# Reading a Nanobody Interface on a PqqD Family Protein

The target is a PqqD family protein from the Asgard group.

Target sequence: MDLDVRPIHSGQRVGLELSRRQIVLKNEEGDTKEVAPLVYVVWRKCNSENTVNDLIEYCVDRTRKSKEFISGIVFDILKDLKNTGFLEY

Starting nanobody, the first template, numbered straight along the chain: EVQLVESGGGLVQPGGSLRLSCAASGRTSRIVAMAWFRQAPGQEREFVAGINWIDDSTLYADSVRGRFTNSRDNSKNTLYLQMNSLRAEDTAVYYCAASKDPLKDVTDDPKYYQYWGQGTLVTVSS

Co-folded model of the target and the binder:
Amino acid sequence: MDLDVRPIHSGQRVGLELSRRQIVLKNEEGDTKEVAPLVYVVWRKCNSENTVNDLIEYCVDRTRKSKEFISGIVFDILKDLKNTGFLEY
Amino acid sequence: EVQLVESGGGLVQPGGSLRLSCAASGRTSRIVAMAWFRQAPGQEREFVAGINWIDDSTLYADSVRGRFTNSRDNSKNTLYLQMNSLRAEDTAVYYCAASKDPLKDVTDDPKYYQYWGQGTLVTVSS
């Protein structure tokens, strides 16, 4: 994945699944998706201003996990959100 | 692939304490959550406690909140369950479970977890 790409999110938060602590997003096609809180934060930060590297560094700082581990997690998140219509890059 | 081995089960009196361990081995680098489930005879498997390994957030079933503490070794893929103030209704086979799916948070839904241990028996009896 190109670390200098600046992803932009699509859709909006429409709710919270309380029993499973998931945040519910809805894209412009009307599809809904339940996501973890960290996925929601990454998605919101895809505002055409943050690079993929910026997202990784933010998550490393927030979680205090290794950059190698977090990079893999962020790449998986971005790929899935794009493939399901919640992100462009 | 990922293998989970539970240990620490046994017989304990009501009000007593027990600590379970779950060691993860194999391809563990992408594990993002681990949890304990339990199953009593004739019952469905139920969620006990879980930890999100990305942000260390925890989730507990209401029935164990305040009595059980889920934790992990900072440097290892080992999950612990400290069980205090044990009751007869805590008697069950306890299973360790793990997930590599970063898109959802730790959850009480067993379908979220791809890897399961063989279980360890906890008996709480006078």

Every structure and every binding outcome below is computed from modelled complexes of the two proteins; none is measured.

## CDR3 and CDR1 at the strand and helix

What happens when Val106Lys puts a long, positively charged side chain into the nanobody's CDR3?

Prediction: the edit is expected to enhance affinity, and it joins the template. Val106 only brushes the target's Arg20 and Arg21, whereas Lys106 forms a salt bridge with the target's Glu34. Opposite charges probably help here. Elsewhere, the binder's Val32 and Ile54 pick up extra packing on the target's Phe69 and Ile73, and Trp53 gains a backbone hydrogen bond to Lys65.

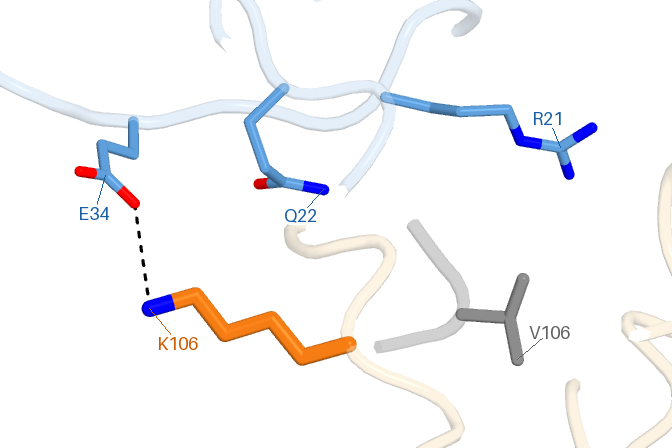
Val106Lys, with the old side chain in gray, the new one in orange and the target's Arg21, Gln22 and Glu34 in blue. In every panel, a dashed line is a polar contact in that particular model; the text counts only contacts that most of the models share.

Arg30 sits in CDR1. What does Arg30Ala, which trims it to a small, uncharged side chain, do to the template?

Prediction: this mutant is far less likely to bind, by the model, so the template keeps Arg30. That arginine packs on the target's Gly72, hydrogen-bonds to its backbone and forms a salt bridge with Asp76. With Ala30 the model settles on no reliable pose. Alanine has no charge to offer Asp76, which probably accounts for much of the loss.

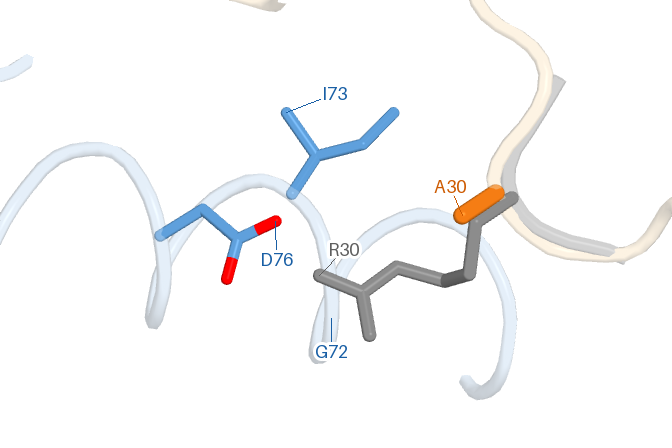
Arg30Ala laid onto the earlier design's pose, with the target's Gly72, Ile73 and Asp76.

Pro110Glu replaces a rigid, uncharged residue late in CDR3 with an acidic one. How does the mutant compare?

Prediction: the edit is predicted to be harmless, with a score about level with the template's, and it is not carried forward. Neither Pro110 nor Glu110 holds a lasting contact with the target. The binder's Lys106 does gain packing on the target's Gln22, but the overall prediction hardly moves.

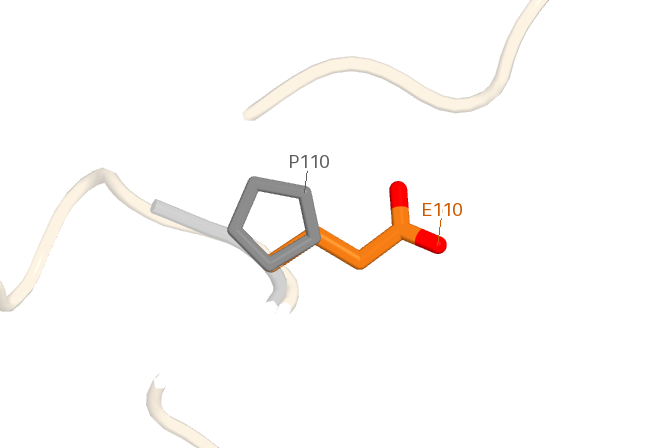
Pro110Glu, where no target residue is close enough to be drawn.

Leu103Ile, also in CDR3, exchanges two greasy side chains of equal size but different shape. Does shape matter?

Prediction: the mutant scores above the template, and Ile103 is carried forward. Both residues pack on the target's Ile77 and Asp80, and both keep a backbone-to-backbone hydrogen bond with Ala36. Since the listed contacts are the same before and after, they don't explain the gain.

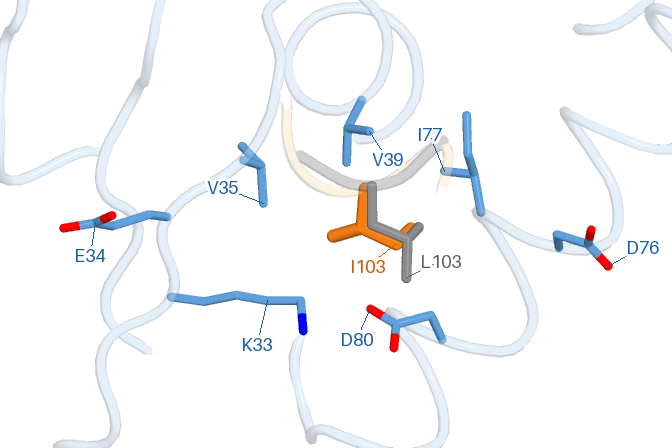
Leu103Ile, with the target's Lys33, Glu34, Val35, Val39, Asp76, Ile77 and Asp80.

## CDR2 and CDR3 across the site

Consider Trp53Phe + Asp56Gln + Ile103Phe: two edits in CDR2 and one in CDR3. What do they do together?

Prediction: the combination is expected to reduce affinity sharply, and the template stays as it was. Before the edits, Trp53 makes a backbone hydrogen bond to the target's Lys65, Asp56 forms a salt bridge with that same lysine, and Ile103 packs on Ile77 and Asp80. Afterwards there is no dependable pose from which to read contacts. Glutamine is uncharged, so losing the salt bridge may contribute, but this mutant can't divide the blame among its edits.

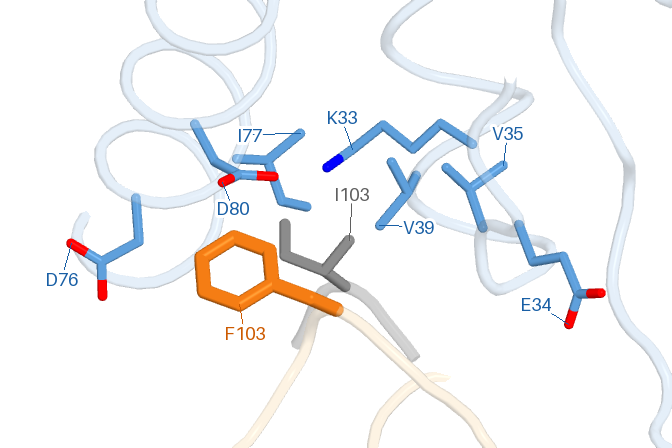
Ile103Phe, with the target's Lys33, Glu34, Val35, Val39, Asp76, Ile77 and Asp80.

Now take a single edit in CDR2: Asp56Gly, which removes the side chain altogether. How does the template respond?

Prediction: the edit is predicted to be very harmful, and Asp56 stays. In the template, Asp56 forms a salt bridge with the target's Lys65. Glycine cannot replace that charge, a likely reason for the drop, and the model no longer finds a trustworthy pose.

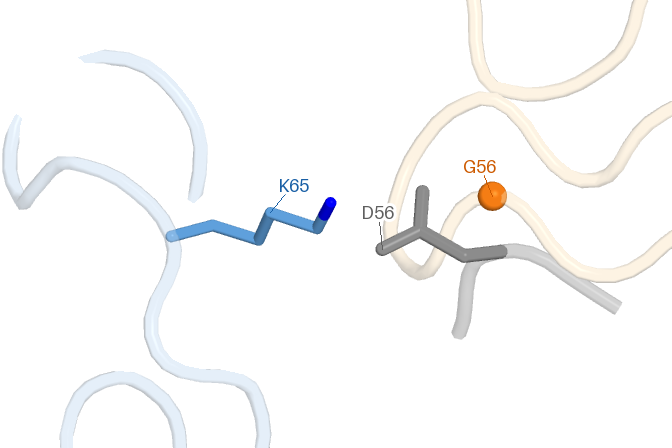
Asp56Gly laid onto the earlier design's pose, with the target's Lys65.

Ile54Lys + Lys104Asn + Asp105Glu changes one CDR2 residue and two CDR3 neighbors. Where does that lead?

Prediction: the mutant scores far below the template and is set aside. The binder also shifts to a different pose. Ile54 had packed on the target's Phe69 and Ile73, while Lys54 holds nothing steadily; Lys104 had made only light contacts, and Asn104 makes no steady ones. Asp105 had packed on Ala36, but Glu105 now reaches Tyr40 with a hydrogen bond and Arg44 with a salt bridge and packing. A charged lysine probably suits the greasy Phe69 and Ile73 poorly, though the edits are not separated.

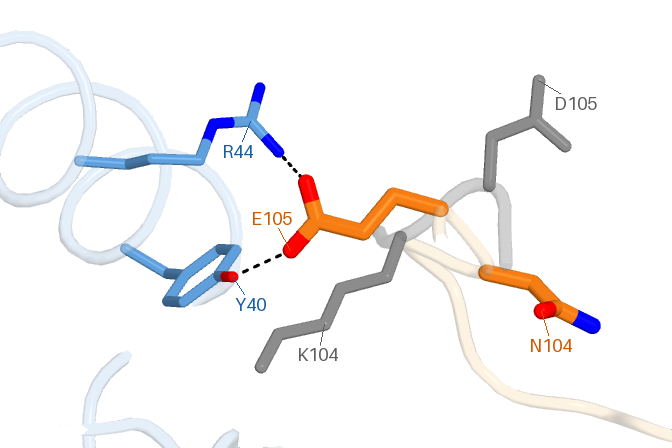
Lys104Asn and Asp105Glu, with the old binder laid onto the new pose and the target's Tyr40 and Arg44.

What if Trp53Asp + Asp105Leu + Lys106Glu alters polarity in CDR2 and reverses a charge in CDR3?

Prediction: this trio is less likely to bind than the template, by the model, and is not kept. Asp53 retains the backbone hydrogen bond to the target's Lys65, and Leu105 still packs on Ala36. At 106, the salt bridge with Glu34 gives way to one with Arg21. The binder's Asp55 and Ser57 also gain contacts with Arg21, so the drop is not a simple loss of contacts. Giving up the attraction to Glu34 may matter, but the three edits came together.

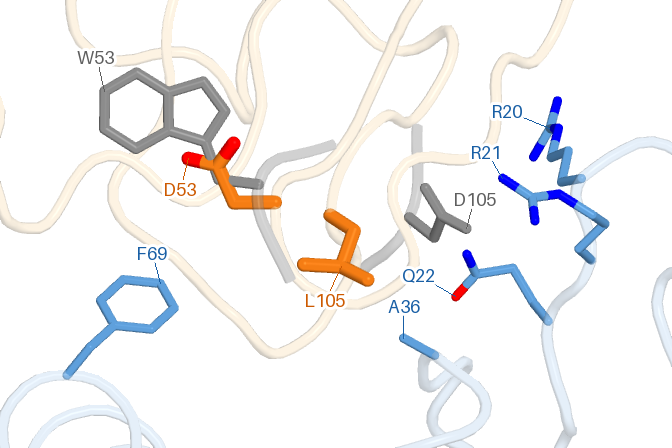
Trp53Asp and Asp105Leu, with the target's Arg20, Arg21, Gln22, Ala36 and Phe69.

Trp53Leu + Lys104Arg + Asp105Gly touches two of those positions again, plus 104. What is the result this time?

Prediction: the mutant is expected to enhance affinity, and all three edits enter the template. Leu53 gives up the backbone hydrogen bond to the target's Lys65 and only grazes Lys65 and Phe69. Arg104 gains a backbone hydrogen bond to Gln22, while Gly105 trades the packing on Ala36 for a light touch. The contacts show gains and losses, and no single edit can claim the improvement.

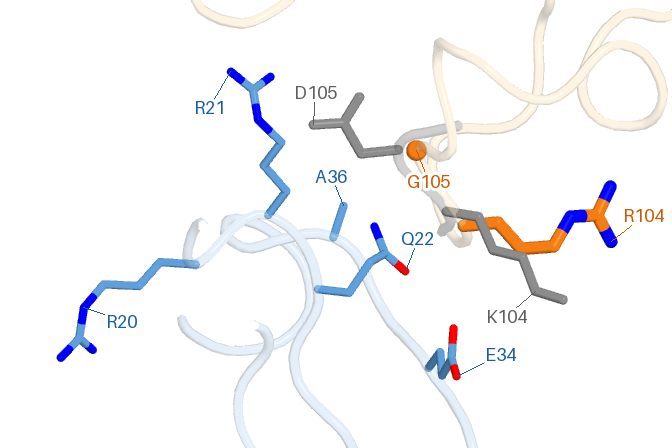
Lys104Arg and Asp105Gly, with the target's Arg20, Arg21, Gln22, Glu34 and Ala36.

## CDR1, CDR2 and the core of CDR3

In CDR1, Ser29Glu replaces a small polar residue with a larger, negatively charged one. Does the template notice?

Prediction: hardly at all; the edit is predicted to be harmless, and the template remains unchanged. Ser29 and Glu29 both make only a glancing contact with the target's Phe69, so there is little for the new charge to alter.

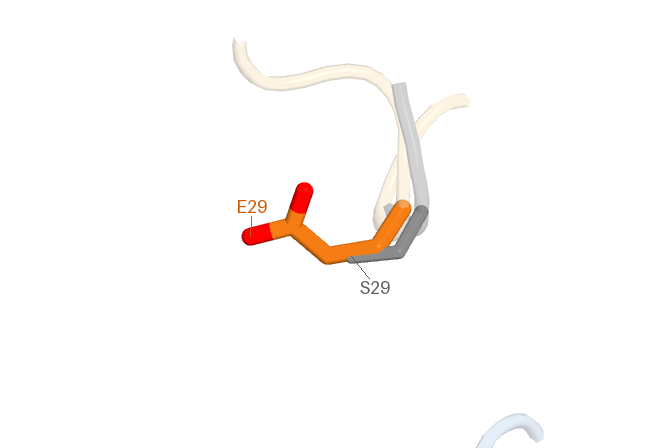
Ser29Glu, where no target residue is close enough to be drawn.

Ile31Arg + Ile54Phe + Asp56Tyr spans CDR1 and CDR2, adding one charge and removing another. How does it fare?

Prediction: the combination is predicted to be severely harmful and is not carried forward. Ile31 had barely met the target's Phe69, Ile54 had packed on Phe69 and Ile73, and Asp56 had held its salt bridge with Lys65. No firm pose survives. Tyrosine lacks the acidic charge that Lys65 attracts, in line with the result of Asp56Gly alone, but the other two edits may also contribute.

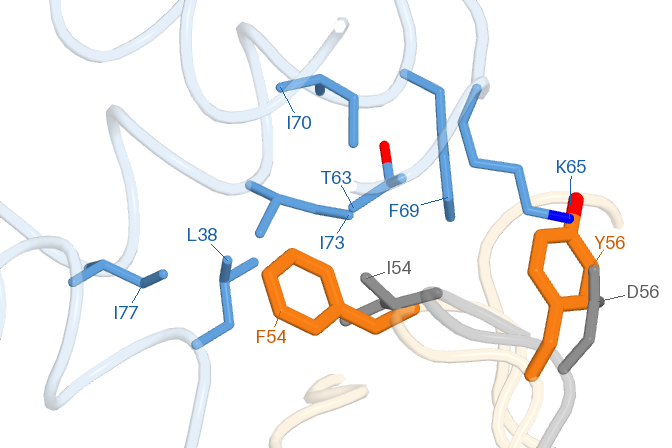
Ile54Phe and Asp56Tyr laid onto the earlier design's pose, with the target's Leu38, Thr63, Lys65, Phe69, Ile70, Ile73 and Ile77.

In CDR3, Ile103Leu + Arg104Leu + Lys106Asn restores one starting residue and removes two positive charges. What follows?

Prediction: the mutant scores far below the template, which stays put. Leu103 keeps the packing on the target's Ile77 and Asp80 and the backbone pairing with Ala36. Leu104 keeps its backbone hydrogen bond to Gln22 and adds packing on Glu34. Asn106, however, loses the salt bridge with Glu34 and instead makes a backbone hydrogen bond to Gln22. The missing charge at 106 is a plausible cause, not an isolated one.

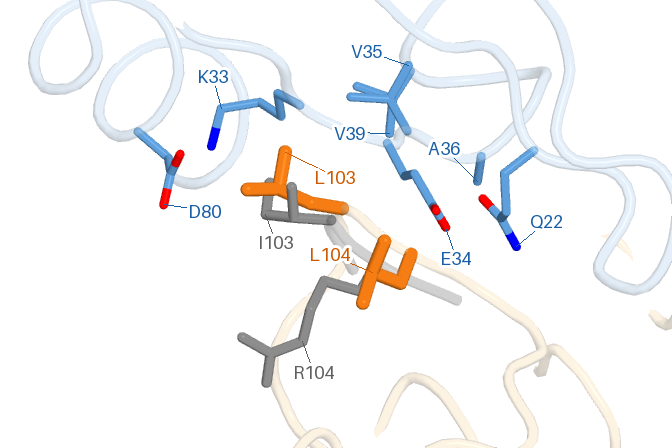
Ile103Leu and Arg104Leu, with the target's Gln22, Lys33, Glu34, Val35, Ala36, Val39 and Asp80.

Ile103Val shortens the same CDR3 side chain slightly. Is the smaller residue good enough?

Prediction: the edit is expected to reduce affinity, so Ile103 remains. Val103 keeps the backbone pairing with the target's Ala36 and packs on Val35, Val39, Ile77 and Asp80, a longer list than isoleucine's. The binder's Pro102 also gains packing on Ile73. The contacts therefore don't explain the loss; valine's smaller size may fill the site less well.

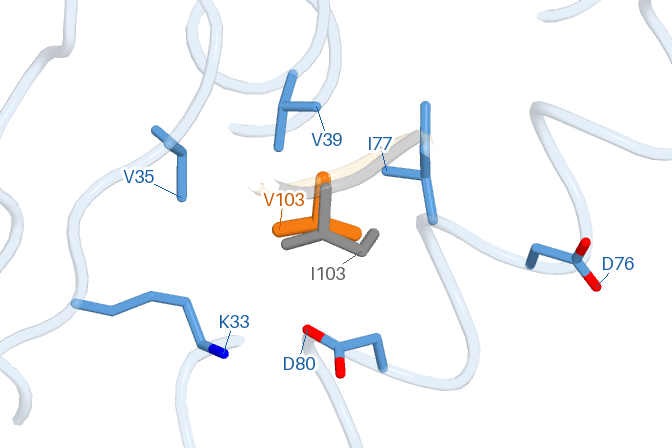
Ile103Val, with the target's Lys33, Val35, Val39, Asp76, Ile77 and Asp80.

## The far end of CDR3, with CDR2 and CDR1

Pro110Glu returns, now on a template with a different CDR3. Does the new setting change its effect?

Prediction: no real change is expected, and the template keeps Pro110. As before, neither residue holds a steady contact with the target.

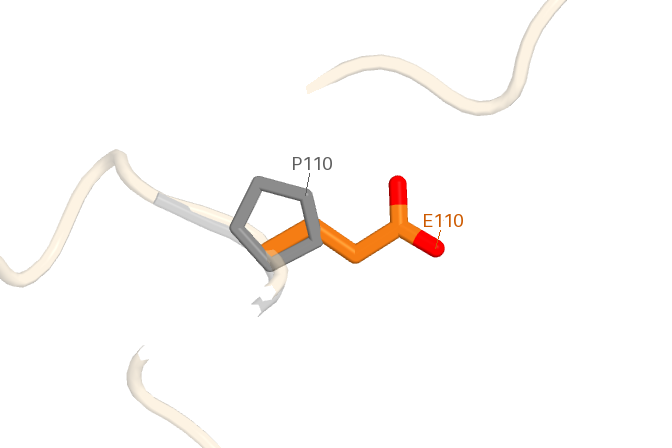
Pro110Glu on the newer template, where no target residue is close enough to be drawn.

Gln114Asn shortens a polar side chain near the end of CDR3. What does it do?

Prediction: the mutant scores level with the template and is not adopted. Position 114 has no lasting target contact with either residue. The binder's Pro102 gains packing on the target's Ile73, without a visible benefit in the prediction.

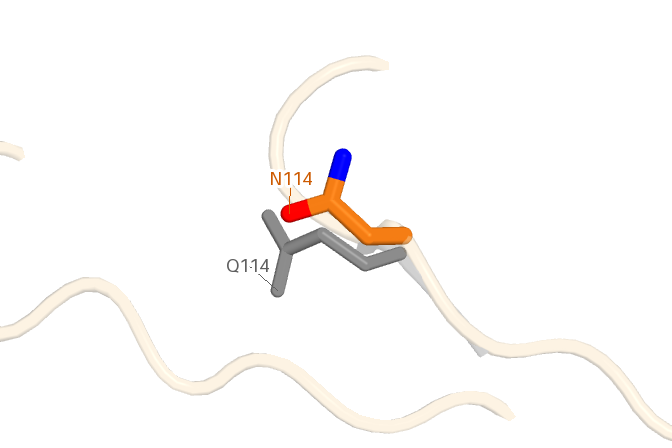
Gln114Asn, where no target residue is close enough to be drawn.

In CDR2, Asp55Thr removes a negative charge right beside Asp56. Does it matter here as well?

Prediction: the edit is predicted to be harmless, and Asp55 stays. Neither Asp55 nor Thr55 makes a steady contact with the target, unlike neighboring Asp56. A new salt bridge between the binder's Asp109 and the target's Arg20 leaves the outcome about the same.

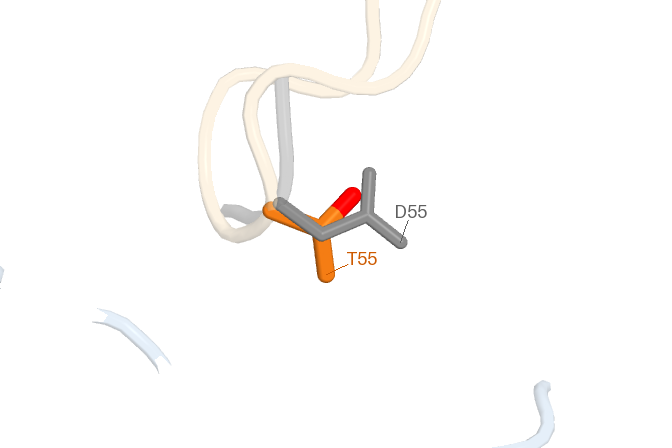
Asp55Thr, where no target residue is close enough to be drawn.

Ser29Glu + Pro110Glu + Gln114Asn combines edits from CDR1 and CDR3. Do they add up to anything?

Prediction: together they are neither helpful nor harmful, by the model, and the template is retained. Glu29 still only skims the target's Phe69, and positions 110 and 114 remain without steady contacts. Pro102 again packs on Ile73, with no evident effect.

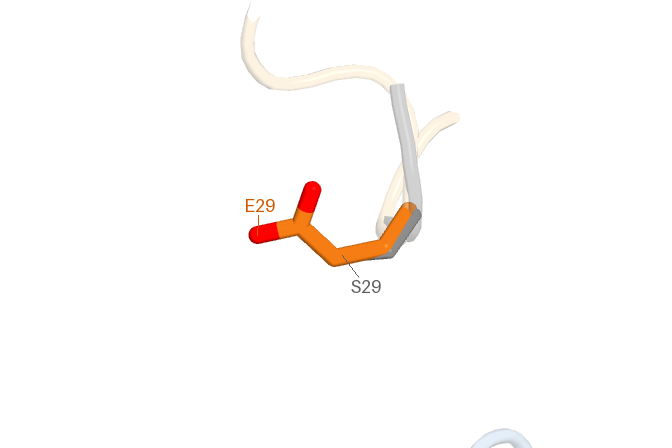
Ser29Glu from the combined mutant, where no target residue is close enough to be drawn.

## The whole interface

The best design overall carries Trp53Leu, Leu103Ile, Lys104Arg, Asp105Gly and Val106Lys. It is predicted to bind far better than the starting nanobody, though its modelled interface earns only moderate confidence.

Best design: EVQLVESGGGLVQPGGSLRLSCAASGRTSRIVAMAWFRQAPGQEREFVAGINLIDDSTLYADSVRGRFTNSRDNSKNTLYLQMNSLRAEDTAVYYCAASKDPIRGKTDDPKYYQYWGQGTLVTVSS

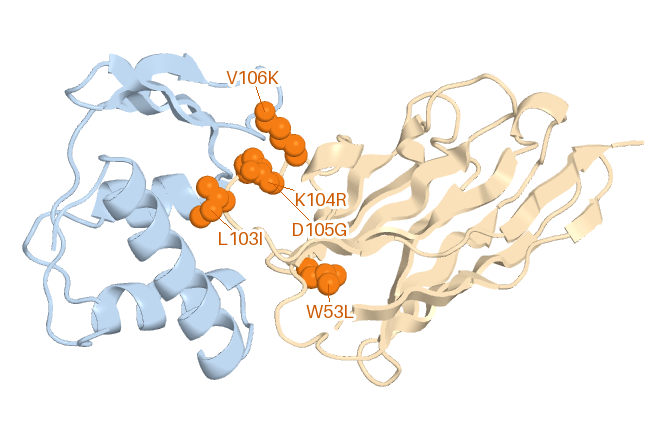
The whole final complex, with the target in pale blue, the binder in pale orange and the side chains that differ from the start as orange spheres.

## What this target wants from a binder

The predictions favor charges matched to the target. Binder position 30 wants a positive side chain, arginine, facing Asp76, and position 56 wants a negative one, aspartate, facing Lys65; each fails badly in a single edit that removes it. At 106, lysine facing Glu34 is favored over valine. Glutamate and asparagine there appear only in losing combinations, so their own cost is uncertain.

Position 103 wants a greasy side chain beside Ile77, and the model prefers isoleucine to leucine or valine. Phenylalanine there was tried only within a failing group. Ile54 packs on Phe69 and Ile73, so a nonpolar residue seems sensible, but its replacements were never tested alone.

Leu53, Arg104 and Gly105 are favored as a set, with their separate contributions unknown. Positions 29, 55, 110 and 114 tolerate the edits tried, so they offer freedom but no predicted gain. Above all, the predictions advise against giving up the charges at 30 and 56, and against judging a mutant by its number of contacts alone.